# Nanobody design against a DUF5615 domain-containing protein

Target sequence: MTPRVILDENVSLRVADRLRALGYDVLAIVQHPARGMNDTAVFELVNDGPGVLITRDAHFTNPVRFPVDKTAGIIYLTHGNLRSLDEVRLVEQFLTAHPPETFKGRLVSLSPSGARIR

Starting nanobody, numbered sequentially like the target: QVQLQESGGGLVQAGGSLRLSCAASGRTDSVVTMGWFRQAPGKEREFVTAIILVDGKTNYADSVKGRFTISRDNAKNTAYLQMNSLKPEDTAVYYCAGGDWLLSPRAENYDYWGQGTQVTVSS

A model of the two together, with the target as the first chain:
Amino acid sequence: MTPRVILDENVSLRVADRLRALGYDVLAIVQHPARGMNDTAVFELVNDGPGVLITRDAHFTNPVRFPVDKTAGIIYLTHGNLRSLDEVRLVEQFLTAHPPETFKGRLVSLSPSGARIR
Amino acid sequence: QVQLQESGGGLVQAGGSLRLSCAASGRTDSVVTMGWFRQAPGKEREFVTAIILVDGKTNYADSVKGRFTISRDNAKNTAYLQMNSLKPEDTAVYYCAGGDWLLSPRAENYDYWGQGTQVTVSS
Repeated sequence: MTPRVILDENVSLRVADRLRALGYDVLAIVQHPARGMNDTAVFELVNDGPGVLITRDAHFTNPVRFPVDKTAGIIYLTHGNLRSLDEVRLVEQFLTAHPPETFKGRLVSLSPSGARIR
Repeated sequence: QVQLQESGGGLVQAGGSLRLSCAASGRTDSVVTMGWFRQAPGKEREFVTAIILVDGKTNYADSVKGRFTISRDNAKNTAYLQMNSLKPEDTAVYYCAGGDWLLSPRAENYDYWGQGTQVTVSS
């Protein structure tokens, strides 16, 4: 079972396009109707499915505000200035290499130098 | 805290095989990856291989691909390193390591280390 992938608004839409082409169910927050959602509302969406959140926003790494245990995972992109094609490659390679059970209910810090799980 | 205990080292002729074991004890839920590093006299500690305990994915240094195989037995909290077609340049102290990075080849990304076991490959 593959969880819904939720992309925070700072993650490139090229990531959404690529993951959809690979067959993922993707919700990009920037494409959500109407207005930008605050972090709390985004997190509620992640918990509902549950989904896996991919984000560049360090606020989602706060375990008191955003407990990960009931999510399908939070993947925090720790490299703030990746070009969009490099961001696509990073996310695709991670999701292709690791089944959902590896990061379910966990916070993953992901960068070109590697992935760390909490 | 986690304790790692290696076993299985020894002396072997070139072309031979050895199997190393690393048993983990303590709070092993913090260990995502188990791996092996080695250090020859006068050299930096180098990555050999690693395995993610939950899914069995592996990473191998190029110098050992096709000759070494890492595996795990989660029921025993143990990782194994099967070393085949051994060469004199495989001679080193082999260290088991554990950490929370996924398949990292970098020693500084591992928090827990065994005491090491000597592997000597004679020509």

All structures here were predicted, and every outcome reflects a computed interface score rather than a measurement.

## Step 1: V32I, D100Y and W101N

Changing V32I, D100Y and W101N together scored far below the starting design. The original residues lay along a target strand: binder V32 against I117, D100 in a salt bridge with R116, and W101 over G114 to R116. The variant could not be placed reliably, and no single change could be blamed.

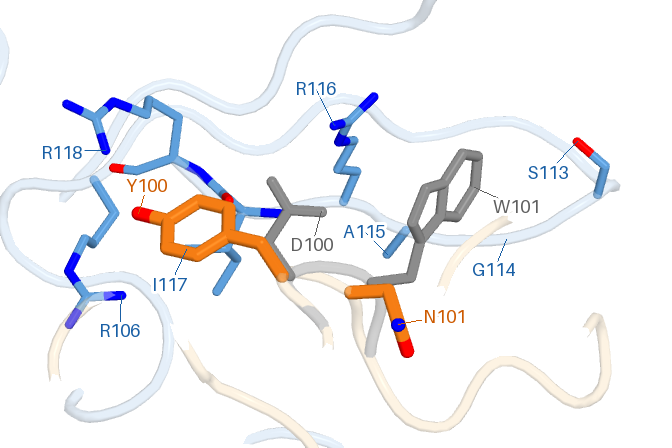
D100Y and W101N overlaid on the earlier pose near target G114 to I117, with old side chains gray, new ones orange and target residues blue. Dashes in these pictures mark polar contacts in a single prediction; only those that persist from model to model count as bonds in the text.

## Step 2: K57Y

K57Y, in CDR2, was far inferior by the score. The lysine had only grazed target A97 and P99, which hardly explained so large a loss. With the tyrosine's placement uncertain, a poor fit of its rigid ring remained a guess.

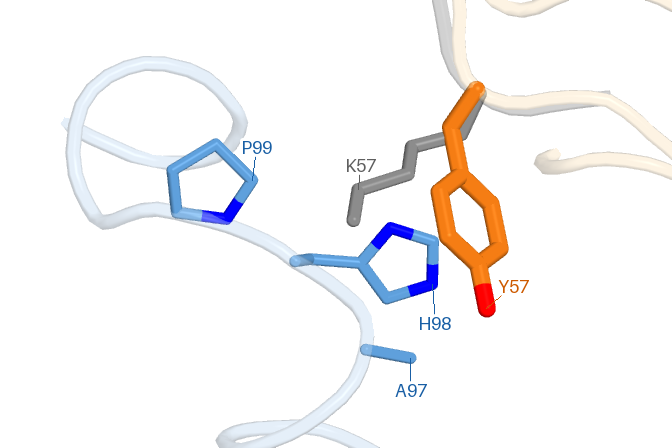
K57Y overlaid on the earlier pose beside target A97, H98 and P99.

## Step 3: V54L

With V54L, the design fell far below the running best. The CDR2 valine had rested against T102 in a target helix. Leucine is also hydrophobic but reaches farther, and it yielded no dependable pose, suggesting that this spot suited a compact side chain.

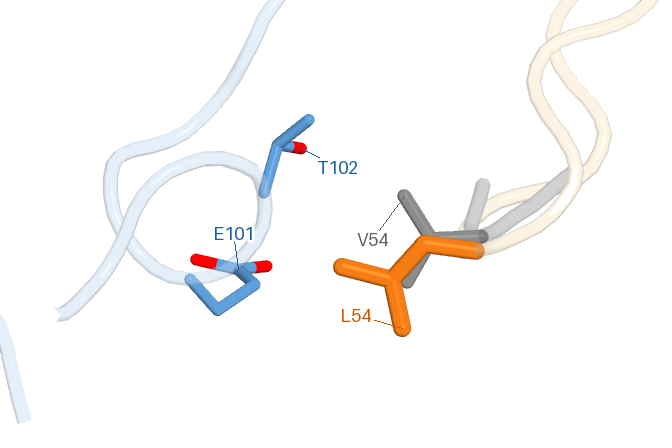
V54L beside target E101 and T102.

## Step 4: V32S, V54L and L102Q

The combination of V32S, V54L and L102Q scored far below the running best. Binder V32 had touched target I117, while binder L102 sat among F94, H98, T102, A115 and I117. Polar replacements plausibly weakened this packing, but the complex was unresolved, and V54L had already been costly alone.

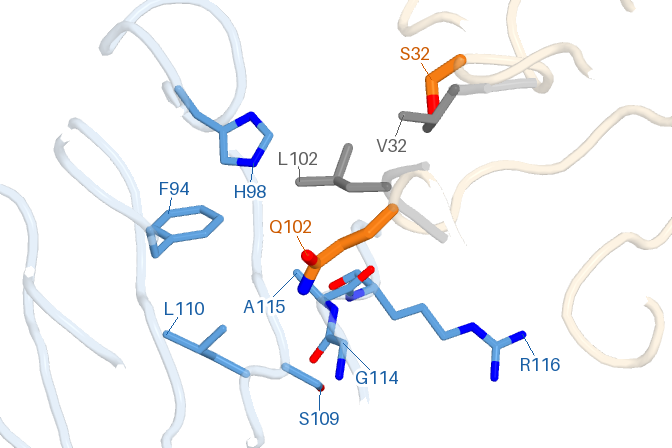
L102Q and V32S overlaid on the earlier pose near target F94, H98 and A115.

## Step 5: I52L

I52L was inferior by the score. This CDR2 isoleucine had made only marginal contact with target H98, and the leucine variant had no trustworthy placement. Moving the side chain's branch point may have disturbed the loop's own packing.

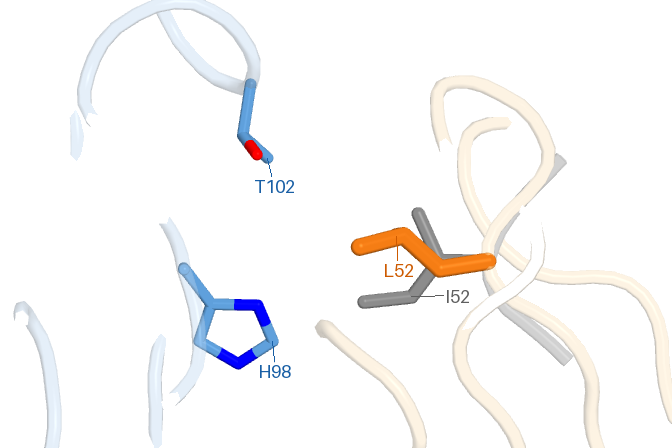
I52L near target H98 and T102.

## Step 6: L102V

Shortening a CDR3 side chain with L102V left the design far below the running best. The leucine had spanned target F94 and H98 on one side and A115 and I117 on the other. Valine perhaps could not cover that distance, though the prediction was too uncertain to show it.

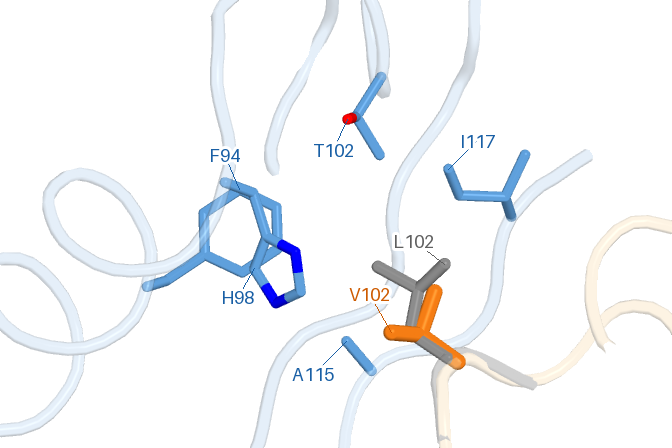
L102V overlaid on the earlier pose among target F94, H98, T102, A115 and I117.

## Step 7: L102W

L102W was also far inferior by the score, with no convincing arrangement of the complex. Tryptophan may have crowded the site and displaced the backbone hydrogen bond to target A115. Losses with both smaller and larger residues suggested that shape mattered as well as hydrophobicity.

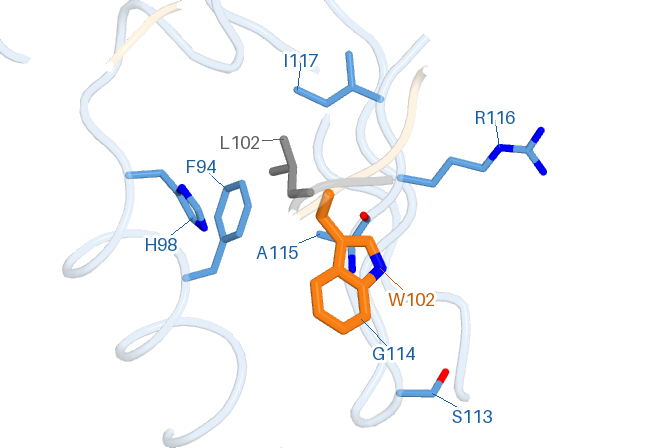
L102W overlaid on the earlier pose near target F94, H98 and G114 to I117.

## Step 8: D55K

Reversing a CDR2 charge with D55K scored far below the running best. The aspartate had lain against target P99 and hydrogen-bonded to T102. Lysine cannot accept a hydrogen bond from that hydroxyl, a possible cause, although its own contacts could not be established.

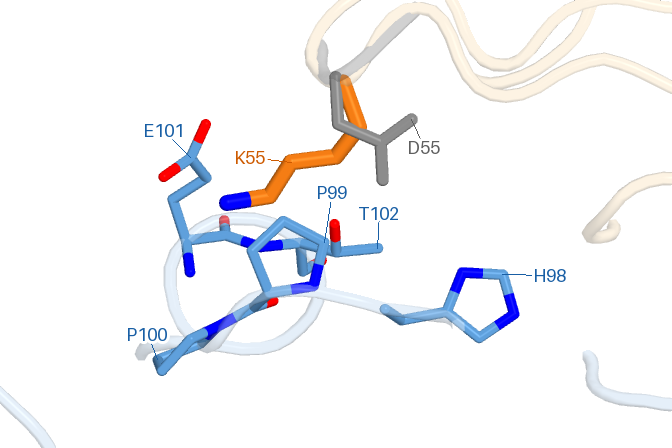
D55K overlaid on the earlier pose beside target H98 to T102.

## Step 9: V32T, I52T and D100S

Together, V32T, I52T and D100S were far inferior by the score. The threonines put hydroxyls where hydrophobic groups had met target I117 and approached H98, and serine gave up the salt bridge to R116. No reliable complex emerged, and the effects could not be separated.

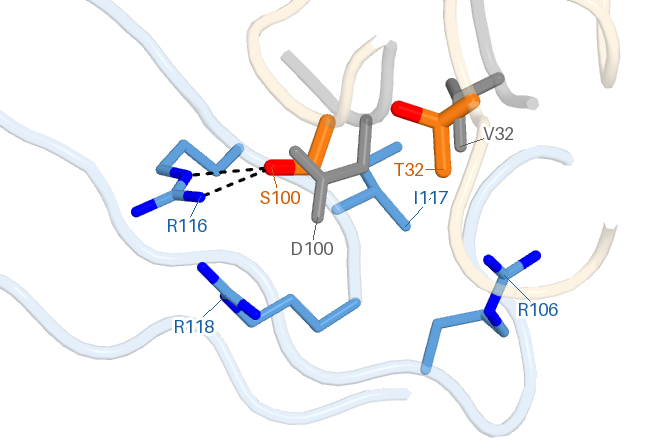
D100S and V32T near target R106, R116, I117 and R118.

## Step 10: I52P

I52P dropped the design far below the running best and left its placement in doubt. The isoleucine's faint contact with target H98 seemed too small to account for this. Proline restricts the backbone and removes its amide hydrogen, so it may have distorted CDR2.

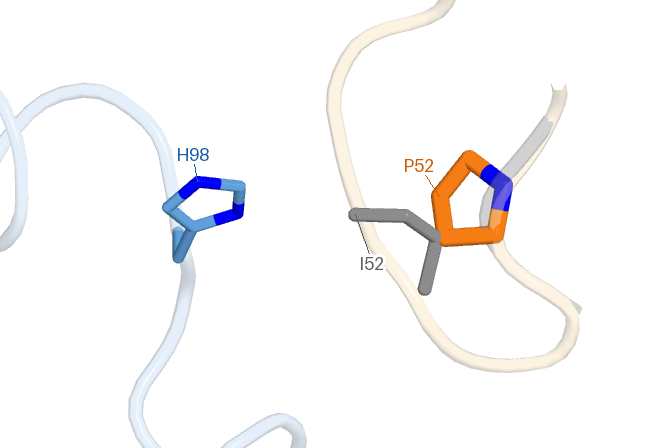
I52P overlaid on the earlier pose near target H98.

## Step 11: D55N

The variant carrying D55N scored far below the running best. Asparagine matches aspartate's size and could in principle still hydrogen-bond to target T102, yet no firm pose was found. Alongside D55K, this pointed to a preference for a carboxylate here.

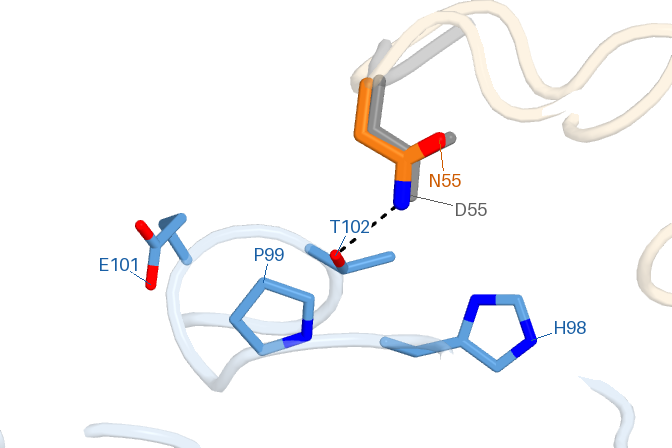
D55N beside target H98, P99, E101 and T102.

## Step 12: V32Y, D55E and D100N

V32Y, D55E and D100N together were superior by the score, and all three entered the new running best. Binder Y32 kept the contact with target I117 and extended to target R106. E55 retained an acidic group and, with its longer reach, hydrogen-bonded to both target H98 and T102 while lying against P99.

Binder N100 gave up the salt bridge but still touched target R116. It kept the backbone pairing with I117, and added packing there and a hydrogen bond from its side chain to that residue's backbone. Meanwhile, binder L102 lost contact with target F94, H98 and T102. The new contacts apparently outweighed these losses, but this step could not apportion the credit.

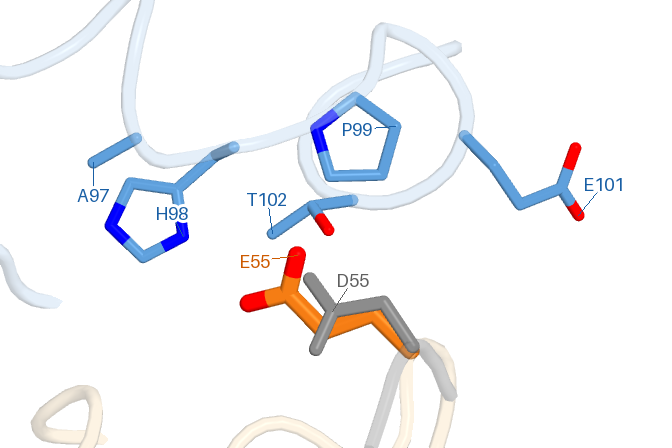
D55E beside target A97, H98, P99, E101 and T102.

## Step 13: K57V

K57V scored far below the new running best. In that design, the lysine hydrogen-bonded to the backbone of target A97. Valine, short and nonpolar, merely brushed A97, and binder V54 also lost its contact with target T102. The lysine therefore seemed to help hold CDR2 against the helix.

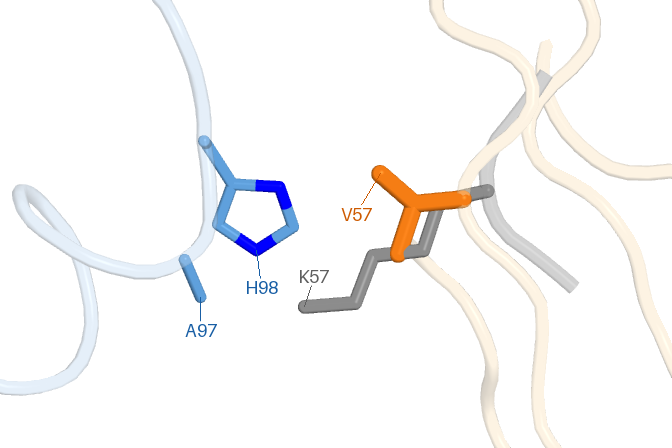
K57V beside target A97 and H98.

## Step 14: E55N, K57R and W101Y

Combining E55N, K57R and W101Y was far inferior by the score. Binder N55 kept the hydrogen bond to target T102 but lost H98 and P99, and R57 leaned on P99 instead of bonding to A97. Binder Y101 still covered target G114 and R116 and added A115.

Elsewhere, binder L102 and L103 gained contact with target H98, and binder N109 bonded to the backbone of target S113. However, binder V54 lost target T102, and binder N100 lost its packing against target I117. The weakened CDR2 hydrogen bonding fitted earlier results, though no change was isolated.

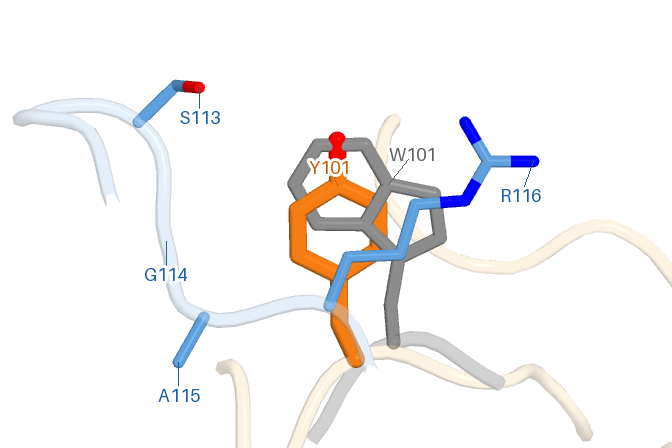
W101Y beside target S113, G114, A115 and R116.

## Step 15: R106K

R106K, in the binder's CDR3, scored above the running best and was carried forward. Neither arginine nor lysine made a lasting contact with the target, so direct contacts did not explain the gain. An indirect effect on the loop was possible.

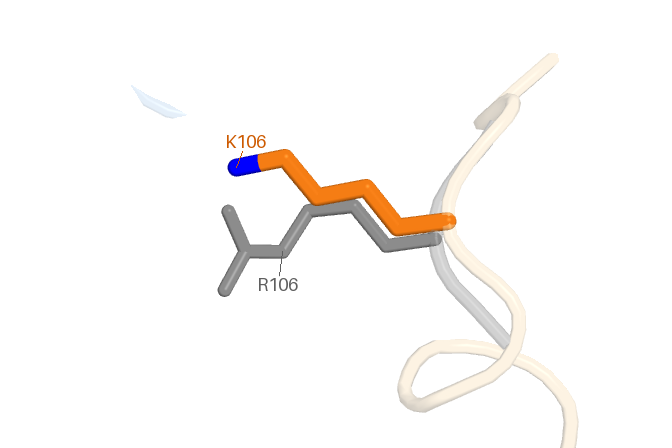
R106K on the binder, with no target residue close enough to be drawn.

## Step 16: Y32W, N100P and L102M

With Y32W, N100P and L102M, the design was far inferior by the score and could not be positioned with confidence. Binder Y32 had met target R106 and I117, and binder L102 had touched H98, A115 and I117. Proline could have disrupted N100's hydrogen bonds to target R116 and I117, but the bulkier tryptophan or flexible methionine may also have contributed.

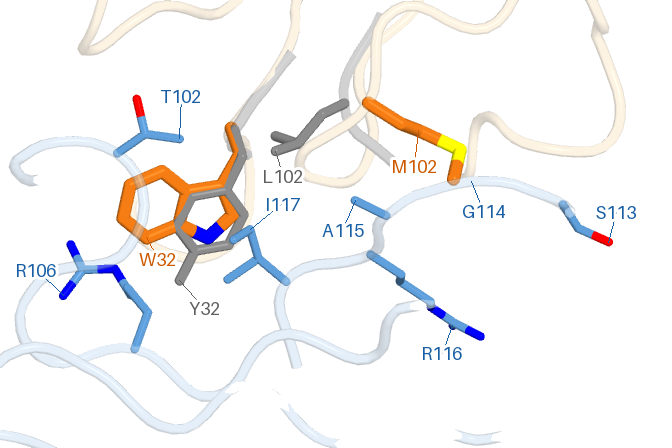
Y32W and L102M overlaid on the earlier pose near target R106, A115 and I117.

## Step 17: N100D

Restoring the starting aspartate with N100D scored far below the running best. The asparagine had hydrogen-bonded to target R116 and to the backbone of I117. Its amide can donate a hydrogen bond, which aspartate's carboxylate cannot, and this may have mattered more than a possible salt bridge. The variant's pose was uncertain, but the comparison supported N100 in this background.

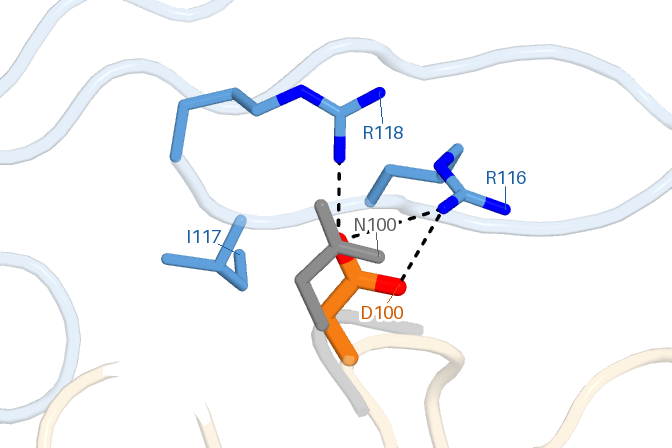
N100D beside target R116, I117 and R118.

## The final design

The best design came from step 15 and carried V32Y, D55E, D100N and R106K. It scored far above the start, and its predicted interface was moderately confident.

Final sequence: QVQLQESGGGLVQAGGSLRLSCAASGRTDSVYTMGWFRQAPGKEREFVTAIILVEGKTNYADSVKGRFTISRDNAKNTAYLQMNSLKPEDTAVYYCAGGNWLLSPKAENYDYWGQGTQVTVSS

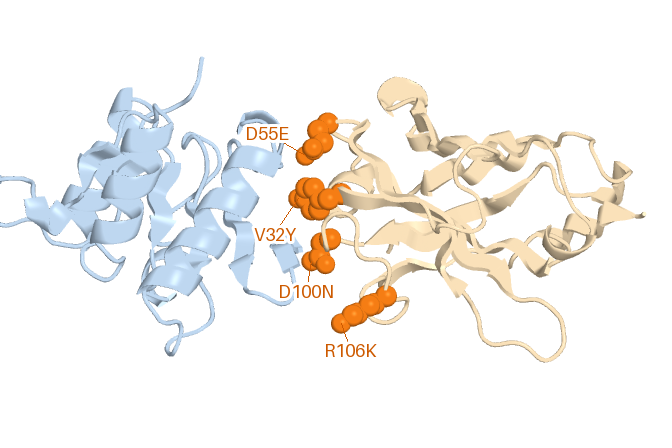
The whole final complex, with the target pale blue, the binder pale orange and side chains that differ from the start as orange spheres.

## What the predictions favor

Along the target's G114 to I117 strand, the predictions favored backbone pairing with CDR3, through binder N100 to target I117 and binder L102 to target A115. Position 100 suited a neutral amide in the final background, despite the nearby arginine, and position 102 suited leucine over valine or tryptophan. Binder W101 covered target G114 and R116, and Y32 in CDR1 covered target R106 and I117, although neither position was tested alone.

At the target's A97 to T102 stretch, the favored CDR2 had a compact valine at 54 against target E101 and T102, an acid at 55 bonding to H98 and T102, and a lysine at 57 reaching the backbone of A97. Isoleucine at binder 52 and lysine at binder 106 were preferred for reasons the contacts left open.

The changes to avoid were resizing binder L102, lengthening V54, removing the acid at 55, replacing I52 or K57, and returning N100 to aspartate. Even conservative substitutions often scored far lower, so chemical similarity alone was a poor guide on this surface.